How does a small helical binder grip a surface made mostly of loops, where acidic side chains and exposed backbone sit beside aromatic rings? Polar groups need partners to replace the water they lose, while nonpolar ones need a close fit. That is the problem posed by this site on an SRPBCC family protein.

Target sequence: MAQHVEPVELTVTVAALPDRAFDLFQARFGDWWPSDYTFNGADGGAPAFIGIGGAEGELCTELGPHGFRVDWGRTLTFHAGAHLVFLWQIAPDSTPQPNPDLASIVEVRFAPAGAATAVTLTHRAFERHGEGAEDYRAEMVSEYGWPLLLERYRAFVAANP

Starting minibinder, 63 residues: SIFDIDPEARRIIHRIRTDPDLTEAEFDAAVAEVEELMKGMTPSRRRRSEGQLKWAMEIYAAR

Co-folded model of the target and the binder:
């Protein structure tokens, strides 16, 4: 029986309107996501592509050398400018998890904040990963997890108004 | 990081997973090298390295 694992929730305010903030998060994911946080980012290189699916039901993918492709998630909700939800299909042992019932969920909401956007990310259902789920949550909330990743996103938005 | 494994082990595992020209002898040597590196890893790095190596070996075997 899987034990409940508390969600991770973080908010950053970014210097763009909601449609732009959403687009930079989703469509430009590979521009702000660290290459070290990918399956193919070895020896200082980067994957040929990494991205979140651009419509409901589309895969989150990473492309590597020689046609190598990794599917690491699937978009569940795609409401441009407002709400993005995708399955996180990366197991605690850092391998892709093809079974969506064993995936956690990342939810990102974009709310107007004057001329800026409050971007709230919730990573939930870690218990679906099974063994190692609590440690996984602890890693994702640590200074090298979502706090670092969202600060990279915030800085990217600031540099690409 | 969820991808925090030993840099040398990560490089070798990536080669096993992605190199279409890897010979059986090179594969065997690469697996042995990663297994040796794992002896010196923290438990969390070992867990991630074991998972990544197993996955790479499955990909190699499917060729």

Every structure and binding effect here is computed, not measured. Each variant is compared with the working design, the best so far, and all mutations are in the binder.

Think of p.Phe3Tyr, p.Arg11Tyr, p.Arg47Asn and p.Gly51Gln together as a large predicted downgrade to binding. Originally, Phe3 rests against target Tyr37, Thr38 and Phe39, the arginines meet target Asp43 and Asp93 respectively, and Gly51 grazes target Asp93 and Thr95. The variant cannot be placed reliably, and no single mutation can be blamed.

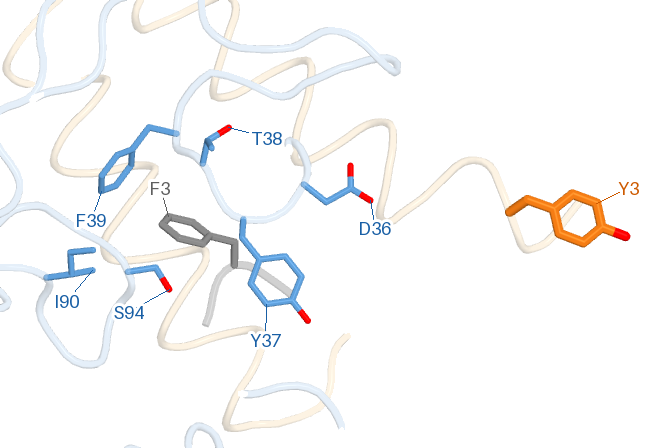
Here p.Phe3Tyr is overlaid on the earlier pose (old side chain gray, new orange), with target Tyr37, Thr38 and Phe39 in blue. In every panel, a dashed line is a polar contact in that particular model; the text follows the consensus of the predictions, so the two can differ.

Carrying p.Arg10Tyr, the modelled complex appears less stable. In helix 1, Arg10 hydrogen-bonds to the backbone of target Asp36, Thr38 and Gly41. Tyrosine instead bonds to the backbone of Thr38 and Phe39 and leans on Ala42, so its bulky ring may suit this target loop less well.

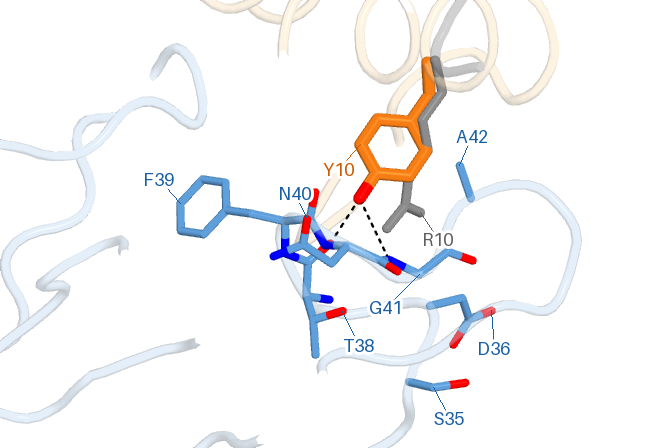
p.Arg10Tyr beside target Asp36, Thr38, Phe39 and Ala42.

Following p.Gln52Trp, predicted stability falls. Tryptophan keeps glutamine's hydrogen bond to the target Ser94 backbone and reaches target Phe39, but binder Ile2 and Phe3 lose target Ile90 and Thr38 respectively. Accommodating the ring may disturb the binder's N-terminal loop.

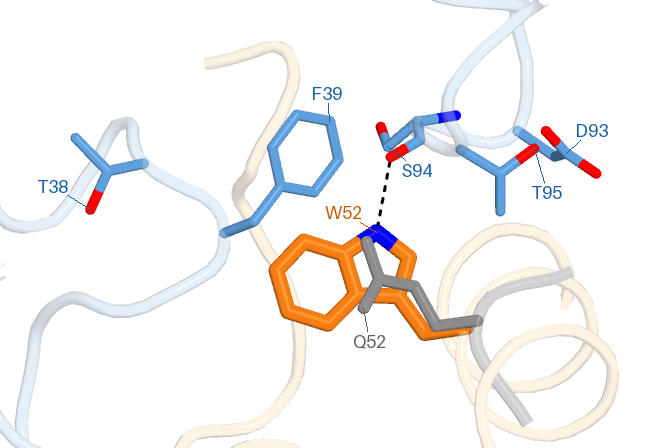
p.Gln52Trp beside target Phe39 and Ser94.

Read p.Ser1Lys, p.Ile2Glu, p.His14Leu and p.Trp55Val as a severe predicted downgrade. No dependable pose emerges. Ser1 originally touches target Tyr37, Ile2 meets target Ile90 and Tyr136, His14 hydrogen-bonds to target Asn40, and Trp55 covers target Phe39, Phe68, Val70 and Pro96. Both polar and nonpolar interactions plausibly suffer.

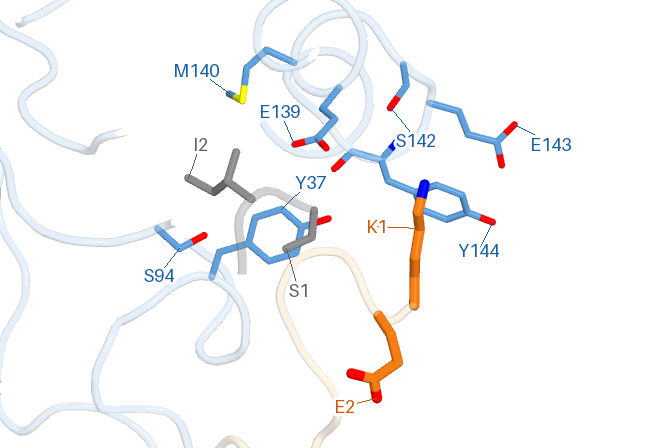
p.Ser1Lys and p.Ile2Glu overlaid near target Tyr37, Ser94 and Met140.

With p.Ser1Met, p.Ile2Leu, p.Arg10Tyr and p.Ser44Arg, the computed complex looks less stable. Arg44 forms a salt bridge with target Glu139, which serine only brushed, and Met1 takes over the backbone bond to target Ser94. However, position 2 loses target Ile90 and Tyr136, position 10 loses target Asp36, and binder Phe3 leaves target Thr38 and Phe39, perhaps outweighing the gains.

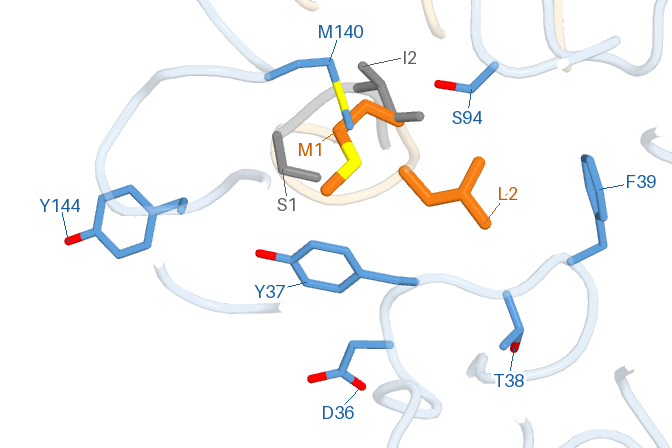
p.Ser1Met and p.Ile2Leu near target Tyr37, Thr38 and Ser94, with the old binder overlaid on the new pose.

After p.Arg10His, the complex is predicted to be about equally stable, and the mutation is not kept. Histidine trades arginine's hydrogen bonds for bonding to the target Phe39 backbone, while binder Ser44 gains a bond to target Glu139, which may compensate.

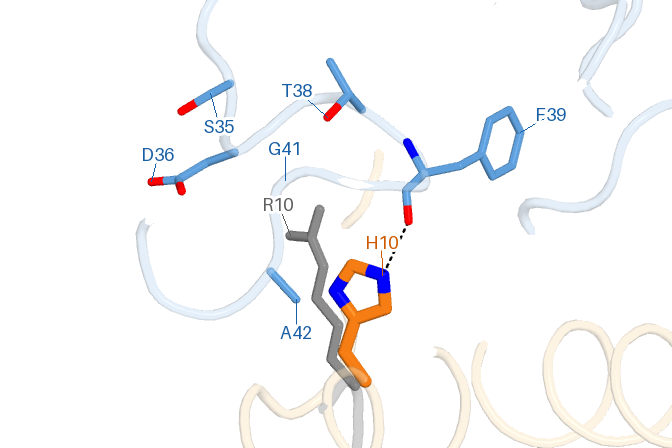
p.Arg10His beside target Asp36, Thr38 and Phe39.

Expect p.Ser1Tyr, p.Pro20Tyr, p.Arg47Val and p.Trp55Lys to be a major downgrade to binding. The first three positions originally touch target Tyr37, His66 and Asp93, and the variant has no trustworthy placement. Putting lysine's charge on the hydrophobic patch beneath Trp55 is a reasonable suspect, though it is not isolated here.

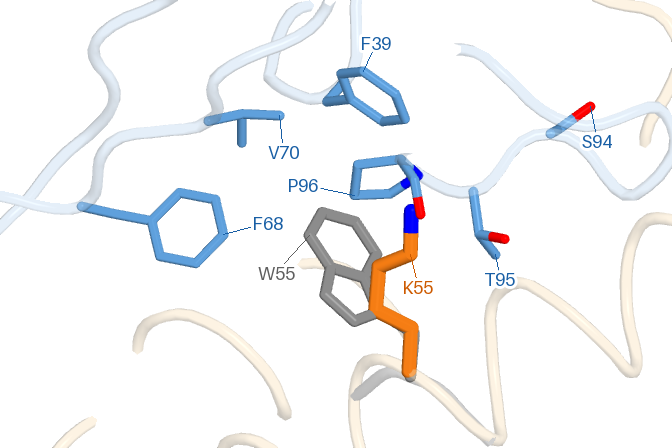
p.Trp55Lys overlaid near target Phe39, Phe68, Val70 and Pro96.

Carrying p.Arg10Leu, p.His14Met, p.Thr18Val and p.Gly51Arg, the modelled complex appears far less stable. Its geometry is uncertain, but the nonpolar replacements cannot reproduce the side-chain hydrogen bonds of Arg10 and His14. The variant also alters Thr18, which lies against target Pro65 and Phe68, and adds bulk at position 51.

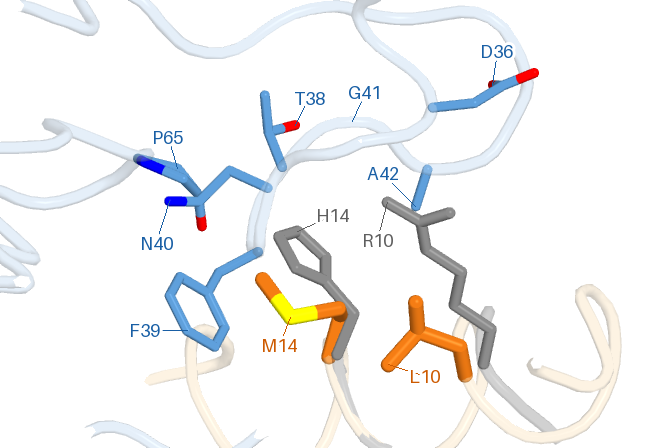
p.Arg10Leu and p.His14Met overlaid near target Asp36, Thr38 and Asn40.

Following p.Gly51Tyr alone, predicted stability drops sharply, with no convincing pose. Glycine only skims target Asp93 and Thr95, but having no side chain may be exactly what lets helix 3 approach that loop.

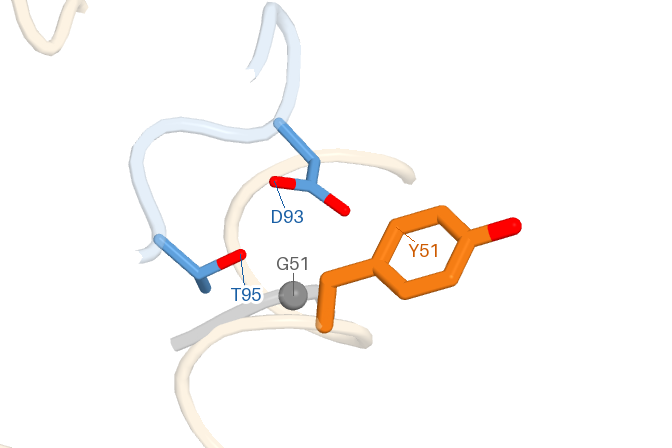
p.Gly51Tyr beside target Asp93 and Thr95.

Think of p.Gly51Ile as another large predicted downgrade, again without a reliable pose. Aliphatic and aromatic replacements both fare badly, which suggests a shortage of room beside target Asp93 and Thr95.

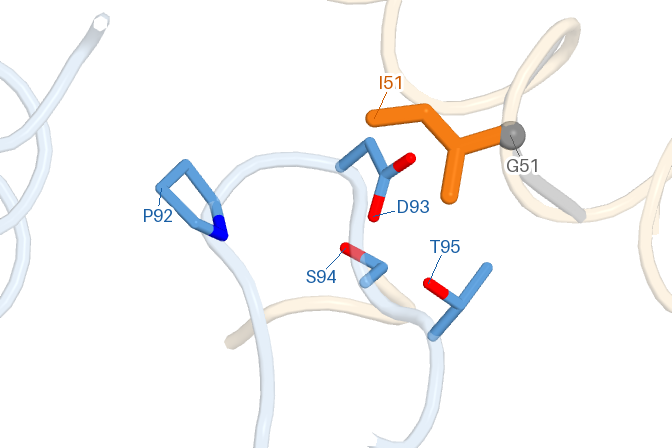
p.Gly51Ile overlaid near target Asp93, Ser94 and Thr95.

With p.Gln52Val, the computed complex looks much less stable, and its arrangement is unresolved. Valine cannot supply glutamine's side-chain hydrogen bond to the target Ser94 backbone, and its beta branching is unfavorable in helices. Either could contribute.

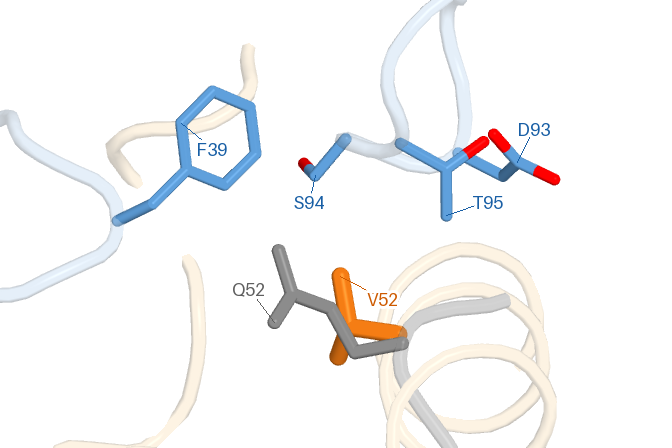
p.Gln52Val beside target Phe39 and Ser94.

After p.Ile2His, p.Arg10Ser, p.Arg48Gly and p.Ile59Val, predicted stability is far lower. The set removes Arg48's salt bridge to target Glu139, shortens Ile59 where it meets target Phe68, and changes two residues that hold target loops. With no credible pose, these effects cannot be separated.

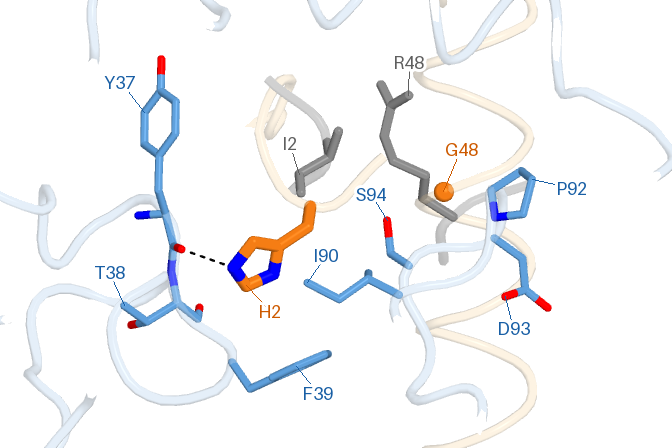
p.Ile2His and p.Arg48Gly near target Ile90, Asp93 and Ser94.

Consider p.Arg48Lys a predicted upgrade to binding, and it becomes the working design. Like arginine, lysine lies against target Asp93 and Ser94 and pairs with Glu139. Binder Ser44 gains a hydrogen bond to that glutamate, but it also does so in the neutral p.Arg10His variant, so the contacts do not fully explain the gain.

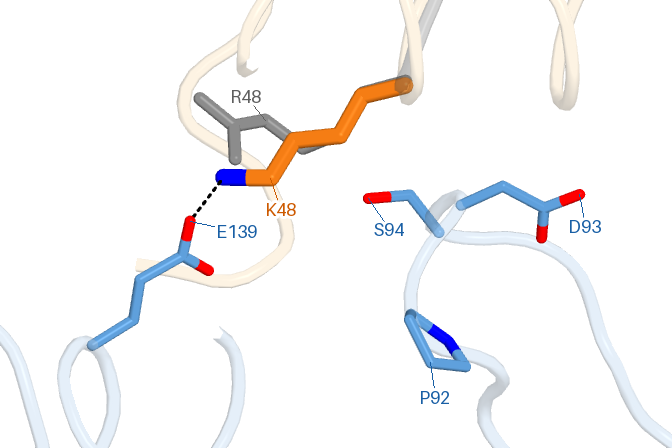
p.Arg48Lys beside target Asp93, Ser94 and Glu139.

Carrying p.Arg47Phe, the modelled complex appears more stable than the working design, and the mutation is kept alongside Lys48. Arginine rests on target Asp93 without a salt bridge, whereas phenylalanine also reaches target Pro92 and Glu131. A flat ring may cover this loop better, even though binder Ser44 loses its hydrogen bond and Lys48 slips off target Ser94.

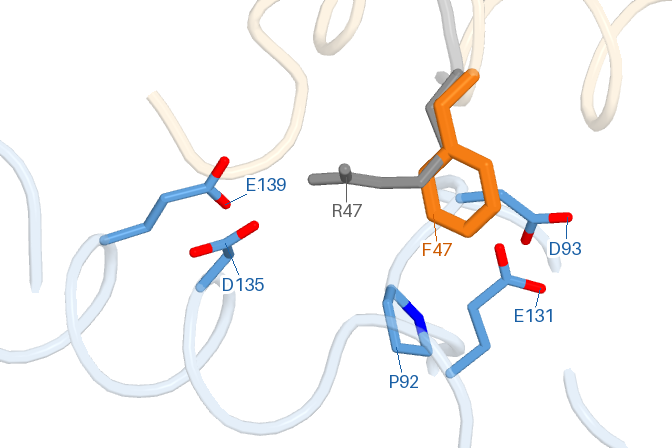
p.Arg47Phe beside target Pro92, Asp93 and Glu131.

Following p.Trp55His, the complex is predicted to be far less stable and has no dependable pose. Tryptophan spans target Phe39, Phe68, Val70, Thr95 and Pro96. Histidine is probably too small and polar for this patch, consistent with the poor variants containing valine or lysine here.

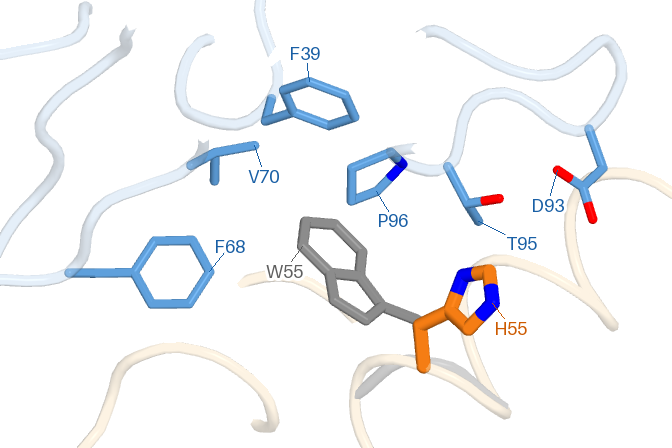
p.Trp55His overlaid near target Phe39, Phe68, Val70 and Pro96.

Think of p.Ser1Pro, p.Arg17Leu, p.Glu35Arg and p.Gln52Trp together as a predicted upgrade, and all four carry forward. Trp52 keeps the bond to the target Ser94 backbone and adds contact with Phe39 and Thr95. Pro1 only grazes target Tyr37 and Tyr144, Leu17 gives up arginine's bond to the target Phe39 backbone, and position 35 has no lasting target contact either way. Since p.Gln52Trp alone hurt the starting design, its value may depend on its companions or on Phe47 and Lys48, or the gain may come from the other mutations.

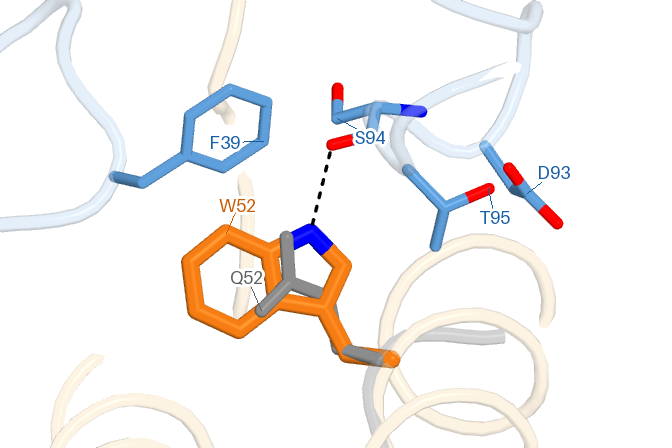
p.Gln52Trp beside target Phe39, Ser94 and Thr95.

With p.Ile2Leu, p.Arg10Tyr, p.His14Tyr and p.Phe47Leu, the computed complex appears about as stable as the working design, which stays unchanged. Leu2 loses target Met140 and Gly145, and Leu47 loses target Pro92, while Tyr14 preserves the hydrogen bond to target Asn40. Tyr10 shifts its bonding to the target Phe39 backbone and binder Phe3 regains that residue, so gains and losses may cancel.

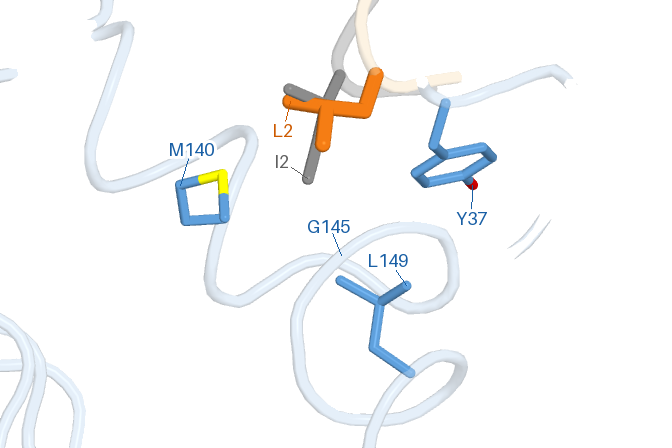
p.Ile2Leu beside target Tyr37, Met140 and Gly145.

The best design overall carries p.Ser1Pro, p.Arg17Leu, p.Glu35Arg, p.Arg47Phe, p.Arg48Lys and p.Gln52Trp. It is predicted to bind far better than the start, with a confidently modelled interface.

Final sequence: PIFDIDPEARRIIHRILTDPDLTEAEFDAAVAEVRELMKGMTPSRRFKSEGWLKWAMEIYAAR

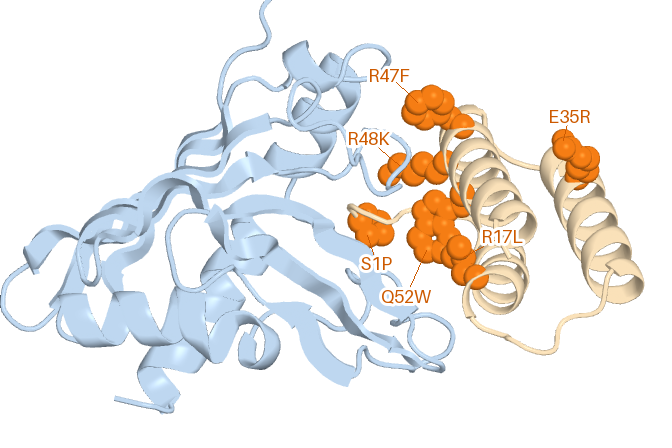
The whole final complex, with the target pale blue, the binder pale orange and side chains that differ from the start as orange spheres.

For this target, the predictions favor an interface built around binder helix 3. That means tryptophan at 55 over the target's Phe39, Phe68, Val70 and Pro96 patch, glycine at 51, phenylalanine at 47 against target Pro92 and Asp93, and lysine at 48 paired with target Glu139. Position 52 seems to need a hydrogen-bond donor for the target Ser94 backbone, with tryptophan favored only in combination.

In support, binder Ile2 and Phe3 provide nonpolar cover around target Tyr37, while positions 10 and 14 hydrogen-bond to the target loop from Asp36 to Asn40 and tolerate some substitutions that retain this ability. The predictions argue against bulk at 51, valine at 52, a smaller or more polar residue at 55, and tyrosine at 10 on its own.